Shaping a small binder against a DUF1857 protein

The surface our binder covers combines a helix, a stretch of beta sheet and the loops around them. It belongs to a DUF1857 domain-containing protein from Pseudomonadota.

The target sequence is MYFEHLVEINDPADPLAETLGLEQVWTGLMYRVHEPTVFLPGLDRCVVREESPNRVSRELHFGNARILDNVTFRHKEWVCFESAATPEHAGGRLKISLEQPDGERLFLRFTYETTLSEGMAEEEGVQVSEFVKSAYRASDLDTVRVIRMIATTGRPQ

We start from this 90-residue minibinder: GEEDEERKEELLGRIAELFEQVKTALINRGVIAGFGETRDPVEQEALRLAARGQAAVERLTATNERLERLIERLEEVLEEMEEEDEAAAQ

Predicted starting complex, target first:
Amino acid sequence: MYFEHLVEINDPADPLAETLGLEQVWTGLMYRVHEPTVFLPGLDRCVVREESPNRVSRELHFGNARILDNVTFRHKEWVCFESAATPEHAGGRLKISLEQPDGERLFLRFTYETTLSEGMAEEEGVQVSEFVKSAYRASDLDTVRVIRMIATTGRPQ
Amino acid sequence: GEEDEERKEELLGRIAELFEQVKTALINRGVIAGFGETRDPVEQEALRLAARGQAAVERLTATNERLERLIERLEEVLEEMEEEDEAAAQ
Repeated sequence: MYFEHLVEINDPADPLAETLGLEQVWTGLMYRVHEPTVFLPGLDRCVVREESPNRVSRELHFGNARILDNVTFRHKEWVCFESAATPEHAGGRLKISLEQPDGERLFLRFTYETTLSEGMAEEEGVQVSEFVKSAYRASDLDTVRVIRMIATTGRPQ
Repeated sequence: GEEDEERKEELLGRIAELFEQVKTALINRGVIAGFGETRDPVEQEALRLAARGQAAVERLTATNERLERLIERLEEVLEEMEEEDEAAAQ
């Protein structure tokens, strides 16, 4: 499955919301790398296993599920989360790209690449894909909401 | 009757909430955790059933909305017909 979702950070239809800058959004994305429990429902704990200037290896605990991923990023451009398939869990890739195409409006582009629905009957595969895409859309909006909360209050409630 | 229609809307709303609750439960158990999905056969079946249920609820909701829009359009046409009849009588 390939799925892409573009979210505008500063909604022009909401004049009461503070306008976030590129640095604030990037800081929020780095918060998702190091403190993901406030971003991801069901995530109980995250253990950073290895860290270098542009790479973080993580262990994520969703209840009894344990997922290992590798995070890479380029400052103020993108962050990429990648997990390999295991006997217990399928692997996948999420890239979050910070875009400012007109020099003013800020967007996050969420790009998912997974093996979801491979080997399923066509109708069932479509249904499962749409169900999971709806969860990803909600998660993406929550990511923007938490980034905004951090930027405006200093904490990710 | 009207009571039956209100009950149907209530049931559809409740069903939609139940499927959202199932989606949340699956997420919290790591079934669609991040980018890795479970390979446990029971959890995979729960995912397939939840997905089928969500698709059915979305179809029913879309049908209801479409019918409401058709009713509004028919009411507008009936009003136009009444206005034409009144103009012709004057």

Every structure and verdict here comes from computation, and no affinity has been measured. The binder's first two helices lie against the target's helix around F131, while the loop between them reaches toward the sheet. Each round makes swaps in the incumbent, the best design so far.

Round one tries F35M and Q54N. The binder's loop residue F35 rests on target F81, and Q54, in helix 2, on target F131. Predicted binding is about the same, so the incumbent stays. M35 settles among target residues including L94, Y112 and Y136, while N54 has no lasting contact. Flexible, nonpolar methionine seems acceptable here, though a gain and a loss could be cancelling.

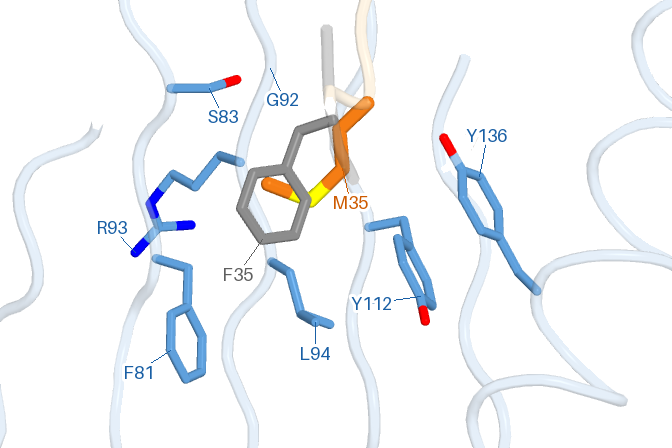
F35M near target F81, L94, Y112 and Y136, with the old side chain gray, the new one orange and the target blue. Dashes in these pictures mark polar contacts in a single prediction; the text counts only contacts that most of the models share.

Round two pairs R29H with A50R. In helix 1, R29 grazes target F62 and A65; in helix 2, A50 sits against target F131. The pair is expected to reduce affinity sharply, and no reliable pose emerges. Arginine may be too large for alanine's place, but either swap could be responsible.

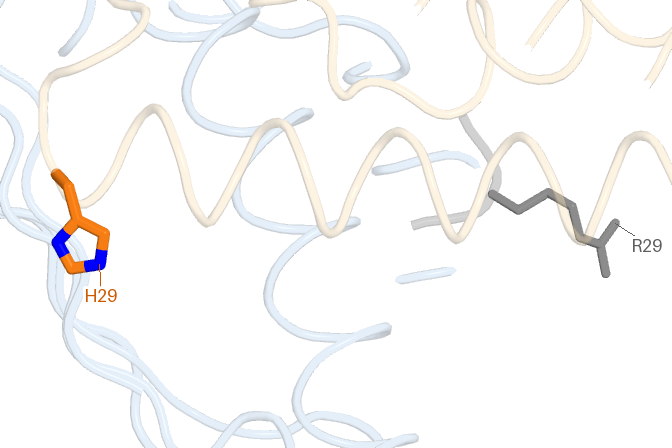
R29H overlaid on the incumbent's pose, with no target residue near enough to draw.

Next come A33V and R39T, both in the loop. A33 touches target F62, while R39 lies along target P87, E88 and H89 and hydrogen-bonds to the backbone of T86 and E88. Together they are predicted to weaken binding. V33 still meets F62, but T39 has only a bond to P87's backbone. Threonine is probably too short to stand in for arginine.

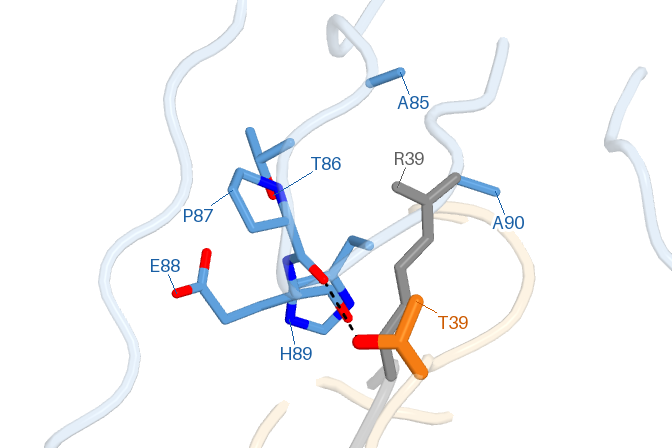
R39T beside the target loop from A85 to A90.

Round four brings G36D and A50E. G36, in the loop, brushes target S83, H89 and A90, and A50 abuts F131. Expected affinity drops steeply, with no dependable pose. Charges of both signs have now fared badly at position 50, suggesting a cramped, nonpolar spot, although the loop may also need its glycine.

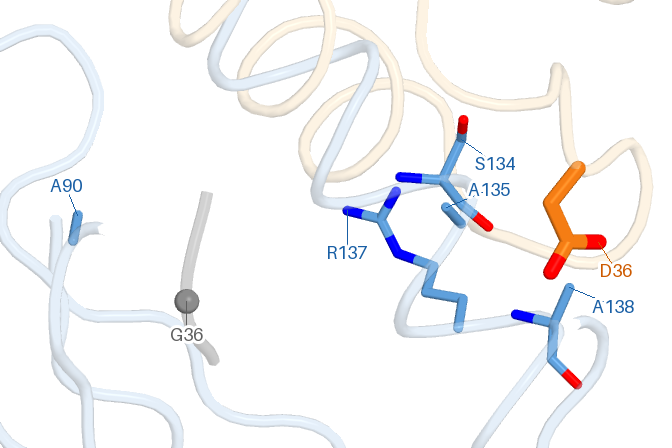
G36D overlaid on the incumbent's pose, with target A90, S134, A135, R137 and A138.

In round five we have K23A and A51L. K23, in helix 1, leans on target F131 and hydrogen-bonds to S134; A51, in helix 2, nestles against target Q127, V128 and F131. Binding is predicted to weaken greatly, and the binder cannot be placed with confidence. One swap may leave a gap while the other crowds the helices.

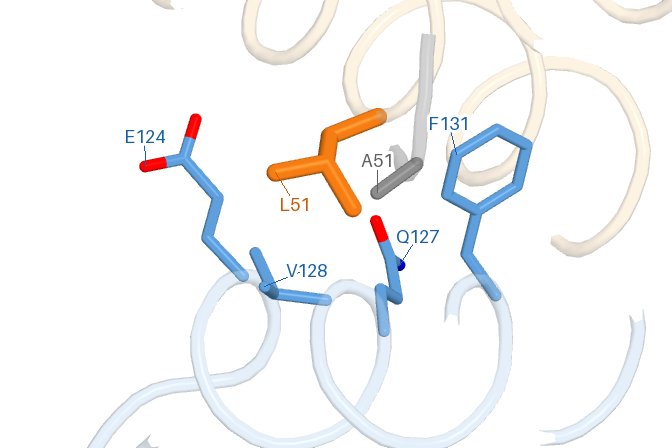
A51L with target E124, Q127, V128 and F131.

Round six changes two leucines, with L26G in helix 1 and L47R in helix 2. Both touch target F131, and L47 also meets V128. This is expected to reduce affinity severely, again leaving the pose uncertain. Glycine tends to loosen helices and arginine brings charge to a greasy patch, so both are plausible causes.

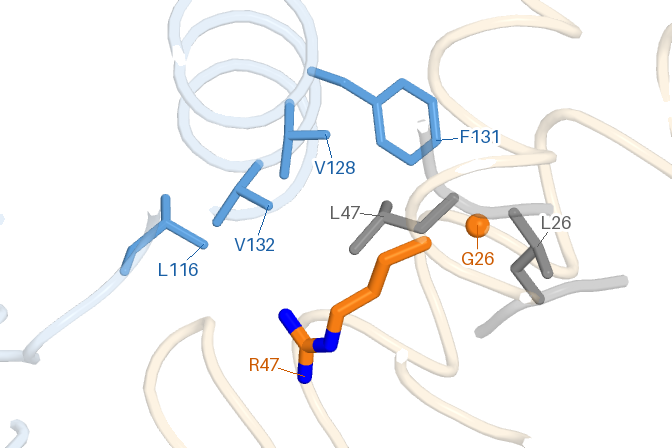
L47R and L26G with target L116, V128, F131 and V132.

Round seven combines E37I and A51H. The loop's E37 touches target L116 and bonds backbone to backbone with A90, while A51 faces Q127, V128 and F131. The prediction is weaker binding. I37 touches A90 and T115 without that bond, and H51 keeps only Q127. As with leucine, bulk at 51 may hold the helices apart.

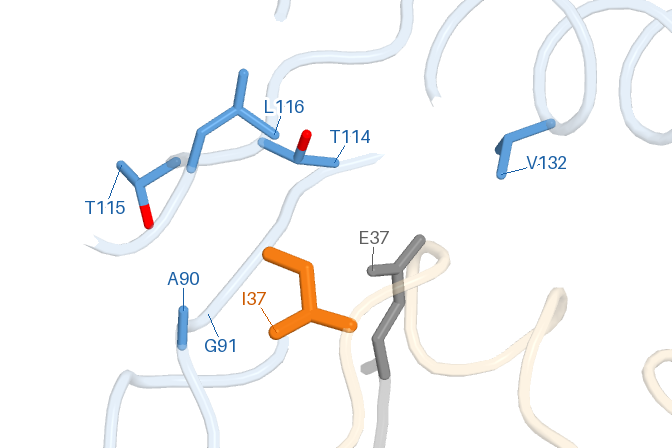
E37I among target A90, G91, T114, T115 and L116.

Round eight is N28D alone, where helix 1 meets target G42. The swap is expected to enhance affinity, and it enters the incumbent. D28 still touches G42. Elsewhere, binder I32 gains target A135 and Y136, and F35 gains T114. Those contacts also appeared in round seven, so they don't by themselves explain the improvement.

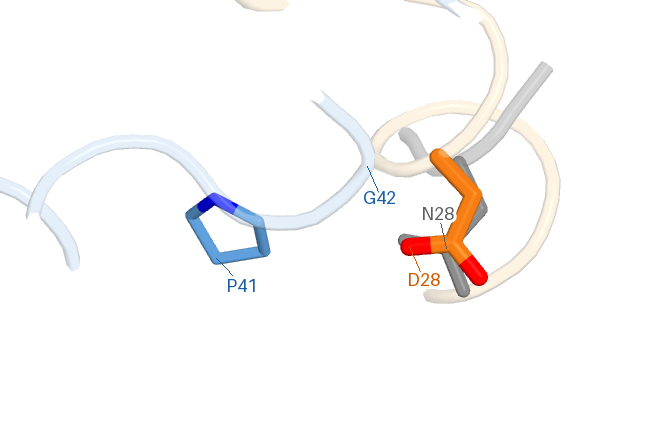
N28D beside target P41 and G42.

Round nine tries R29M and F35L. R29 skims target F62 and A65, while F35 now lies against target G91 through L94, Y112 and T114. Predicted binding weakens drastically, with no trustworthy pose. Branched leucine may fit worse than methionine did. Then again, both rounds replacing R29 have lost the pose, so that arginine may matter more than its contacts suggest.

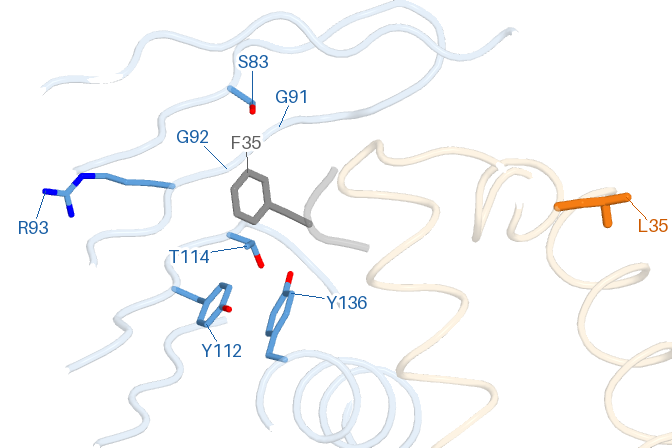
F35L overlaid on the incumbent's pose, with target S83, G92, R93, Y112, T114 and Y136.

For round ten, take E37N and R52L. E37 touches target A90 and L116, with hydrogen bonds at H89 and L116; R52, in helix 2, just reaches target Q127. These swaps are predicted to strengthen binding, and both carry forward. N37 hydrogen-bonds to T115 and the backbones of A90, G91 and L116, while L52 remains peripheral. A short amide, able to donate and accept bonds, plausibly suits this spot better than glutamate or isoleucine, though it isn't tested alone.

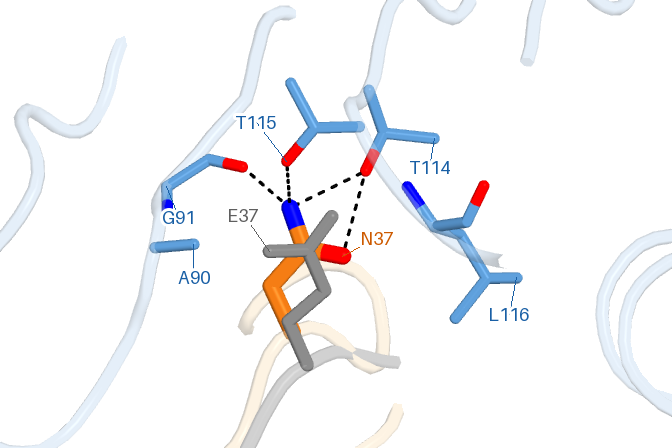
E37N with target A90, G91, T114, T115 and L116.

Round eleven makes D28S and L60G. D28 now only skirts target P41, G42 and F62, and L60, in the loop after helix 2, has no persistent target contact. Affinity is expected to rise, giving us a new incumbent. Neither new residue engages much, but binder L47 regains target V128 and L52 meets E123 and E124, while N37 sheds some bonds. Perhaps glycine lets helix 2 settle differently.

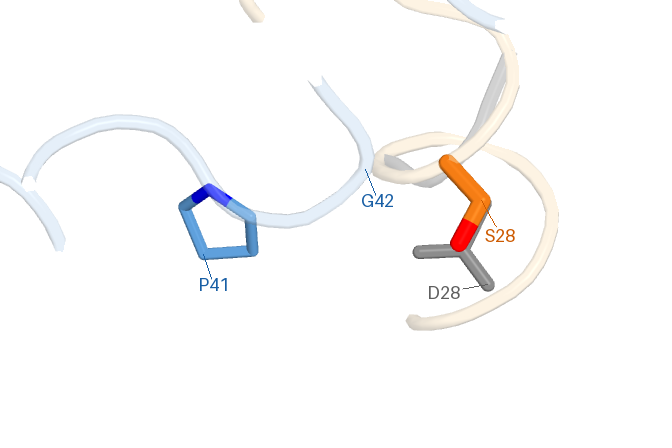
D28S near target P41 and G42.

Round twelve joins F35N to R59H. F35 lies on the sheet, its backbone bonded to target Y136, and R59, in helix 2, bonds to the backbone of target E124. The pair is predicted to weaken binding. N35 retains only G92, and H59 loses steady contact. Small, polar asparagine probably cannot cover what phenylalanine or methionine did, and histidine lacks arginine's reach.

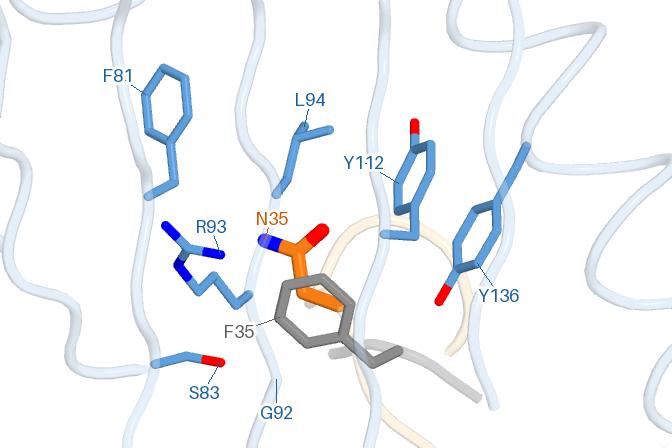
F35N with target F81, G92, L94, Y112 and Y136.

Round thirteen tries L47F and Q54E. L47 contacts target V128 and F131; Q54 touches F131 and hydrogen-bonds to S134. Here we expect reduced affinity. Both replacements keep their partners and F47 adds V132, though binder N37 loses its bond to target T115. The contacts offer no clear explanation, but a new charge near target E130 might be unwelcome.

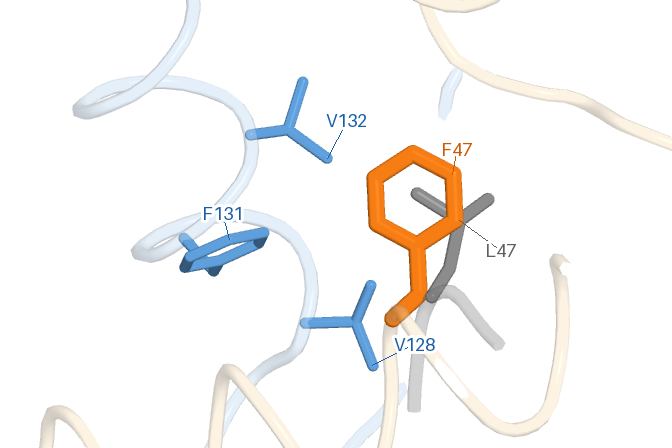
L47F against target V128, F131 and V132.

Round fourteen turns to the loop with G34A and D40N. G34 lightly touches target I67 and H89, and D40 has no regular partner. The swaps are predicted to strengthen binding, and we keep both. A34 rests on I67 and H89, N40 grazes target E88, and binder R39 gains H89 and A90. The methyl may fill a small gap, and removing a charge near E88 may ease repulsion.

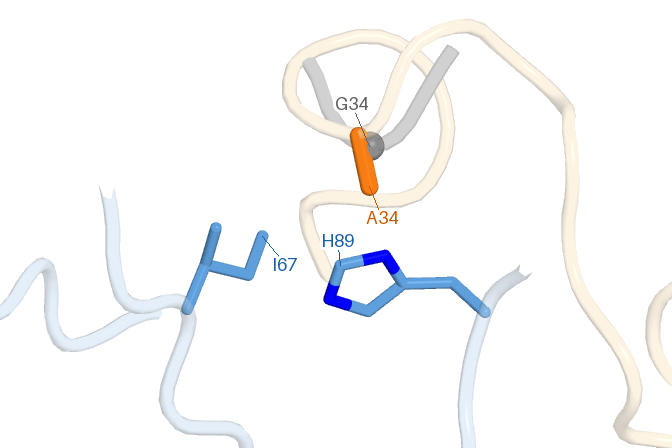
G34A beside target I67 and H89.

Round fifteen pairs Q54V with R73Y. Q54 hydrogen-bonds to target S134, and R73, in helix 3, forms a salt bridge with target E123. The expected loss of affinity is large. V54 touches F131 but cannot make the side-chain bond, and Y73 leaves the interface, although binder R66 takes up E123. The lost polar contacts may matter, but Q54N gave up its contact in round one without a net penalty, so we can't simply blame position 54.

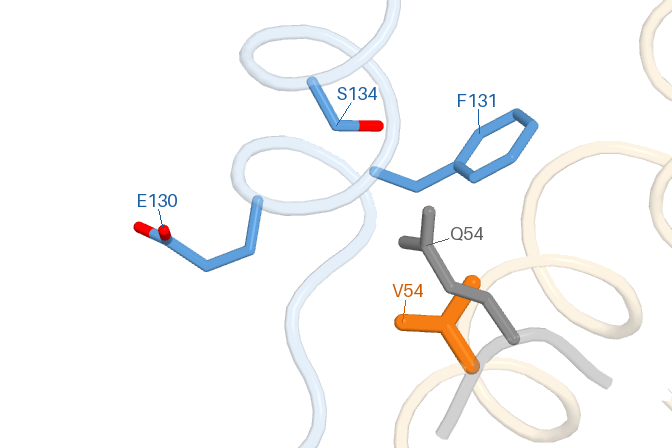
Q54V with target E130, F131 and S134.

The best design is therefore round fourteen's, carrying N28S, G34A, E37N, D40N, R52L and L60G. It has a confidently modelled interface and is predicted to bind far more strongly than the start.

Its sequence is GEEDEERKEELLGRIAELFEQVKTALISRGVIAAFGNTRNPVEQEALRLAALGQAAVERGTATNERLERLIERLEEVLEEMEEEDEAAAQ

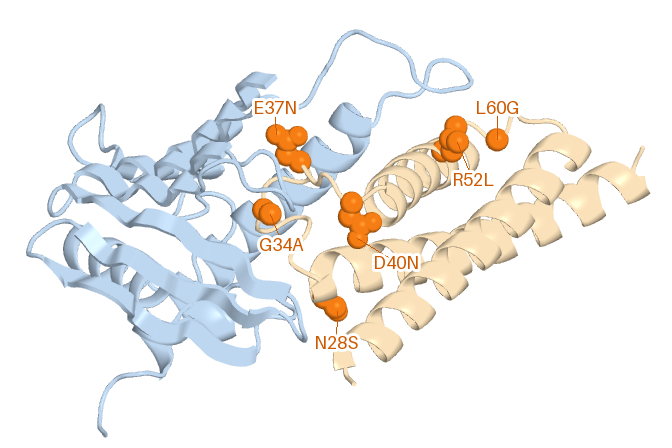
The final complex, with the target pale blue, the binder pale orange and side chains changed from the start as orange spheres.

So what does this target want? Remembering that most swaps came in pairs, the predictions favor surrounding its F131 with nonpolar surface from binder F19, L47, A50 and the stem of K23, while keeping L26 and leaving 50 and 51 small. In the binder's loop, they favor alanine at 34, phenylalanine or perhaps methionine at 35 against the sheet, asparagine at 37 for hydrogen bonds, and a long arginine at 39 along target T86 to A90. Toward the edge, they favor L52 against target V126, Q54 at S134, and arginines at 59 and 73 by E124 and E123. The changes they disfavor include charge beside F131, bulk at 51, a small polar residue at 35 and, more tentatively, replacing R29 or G36.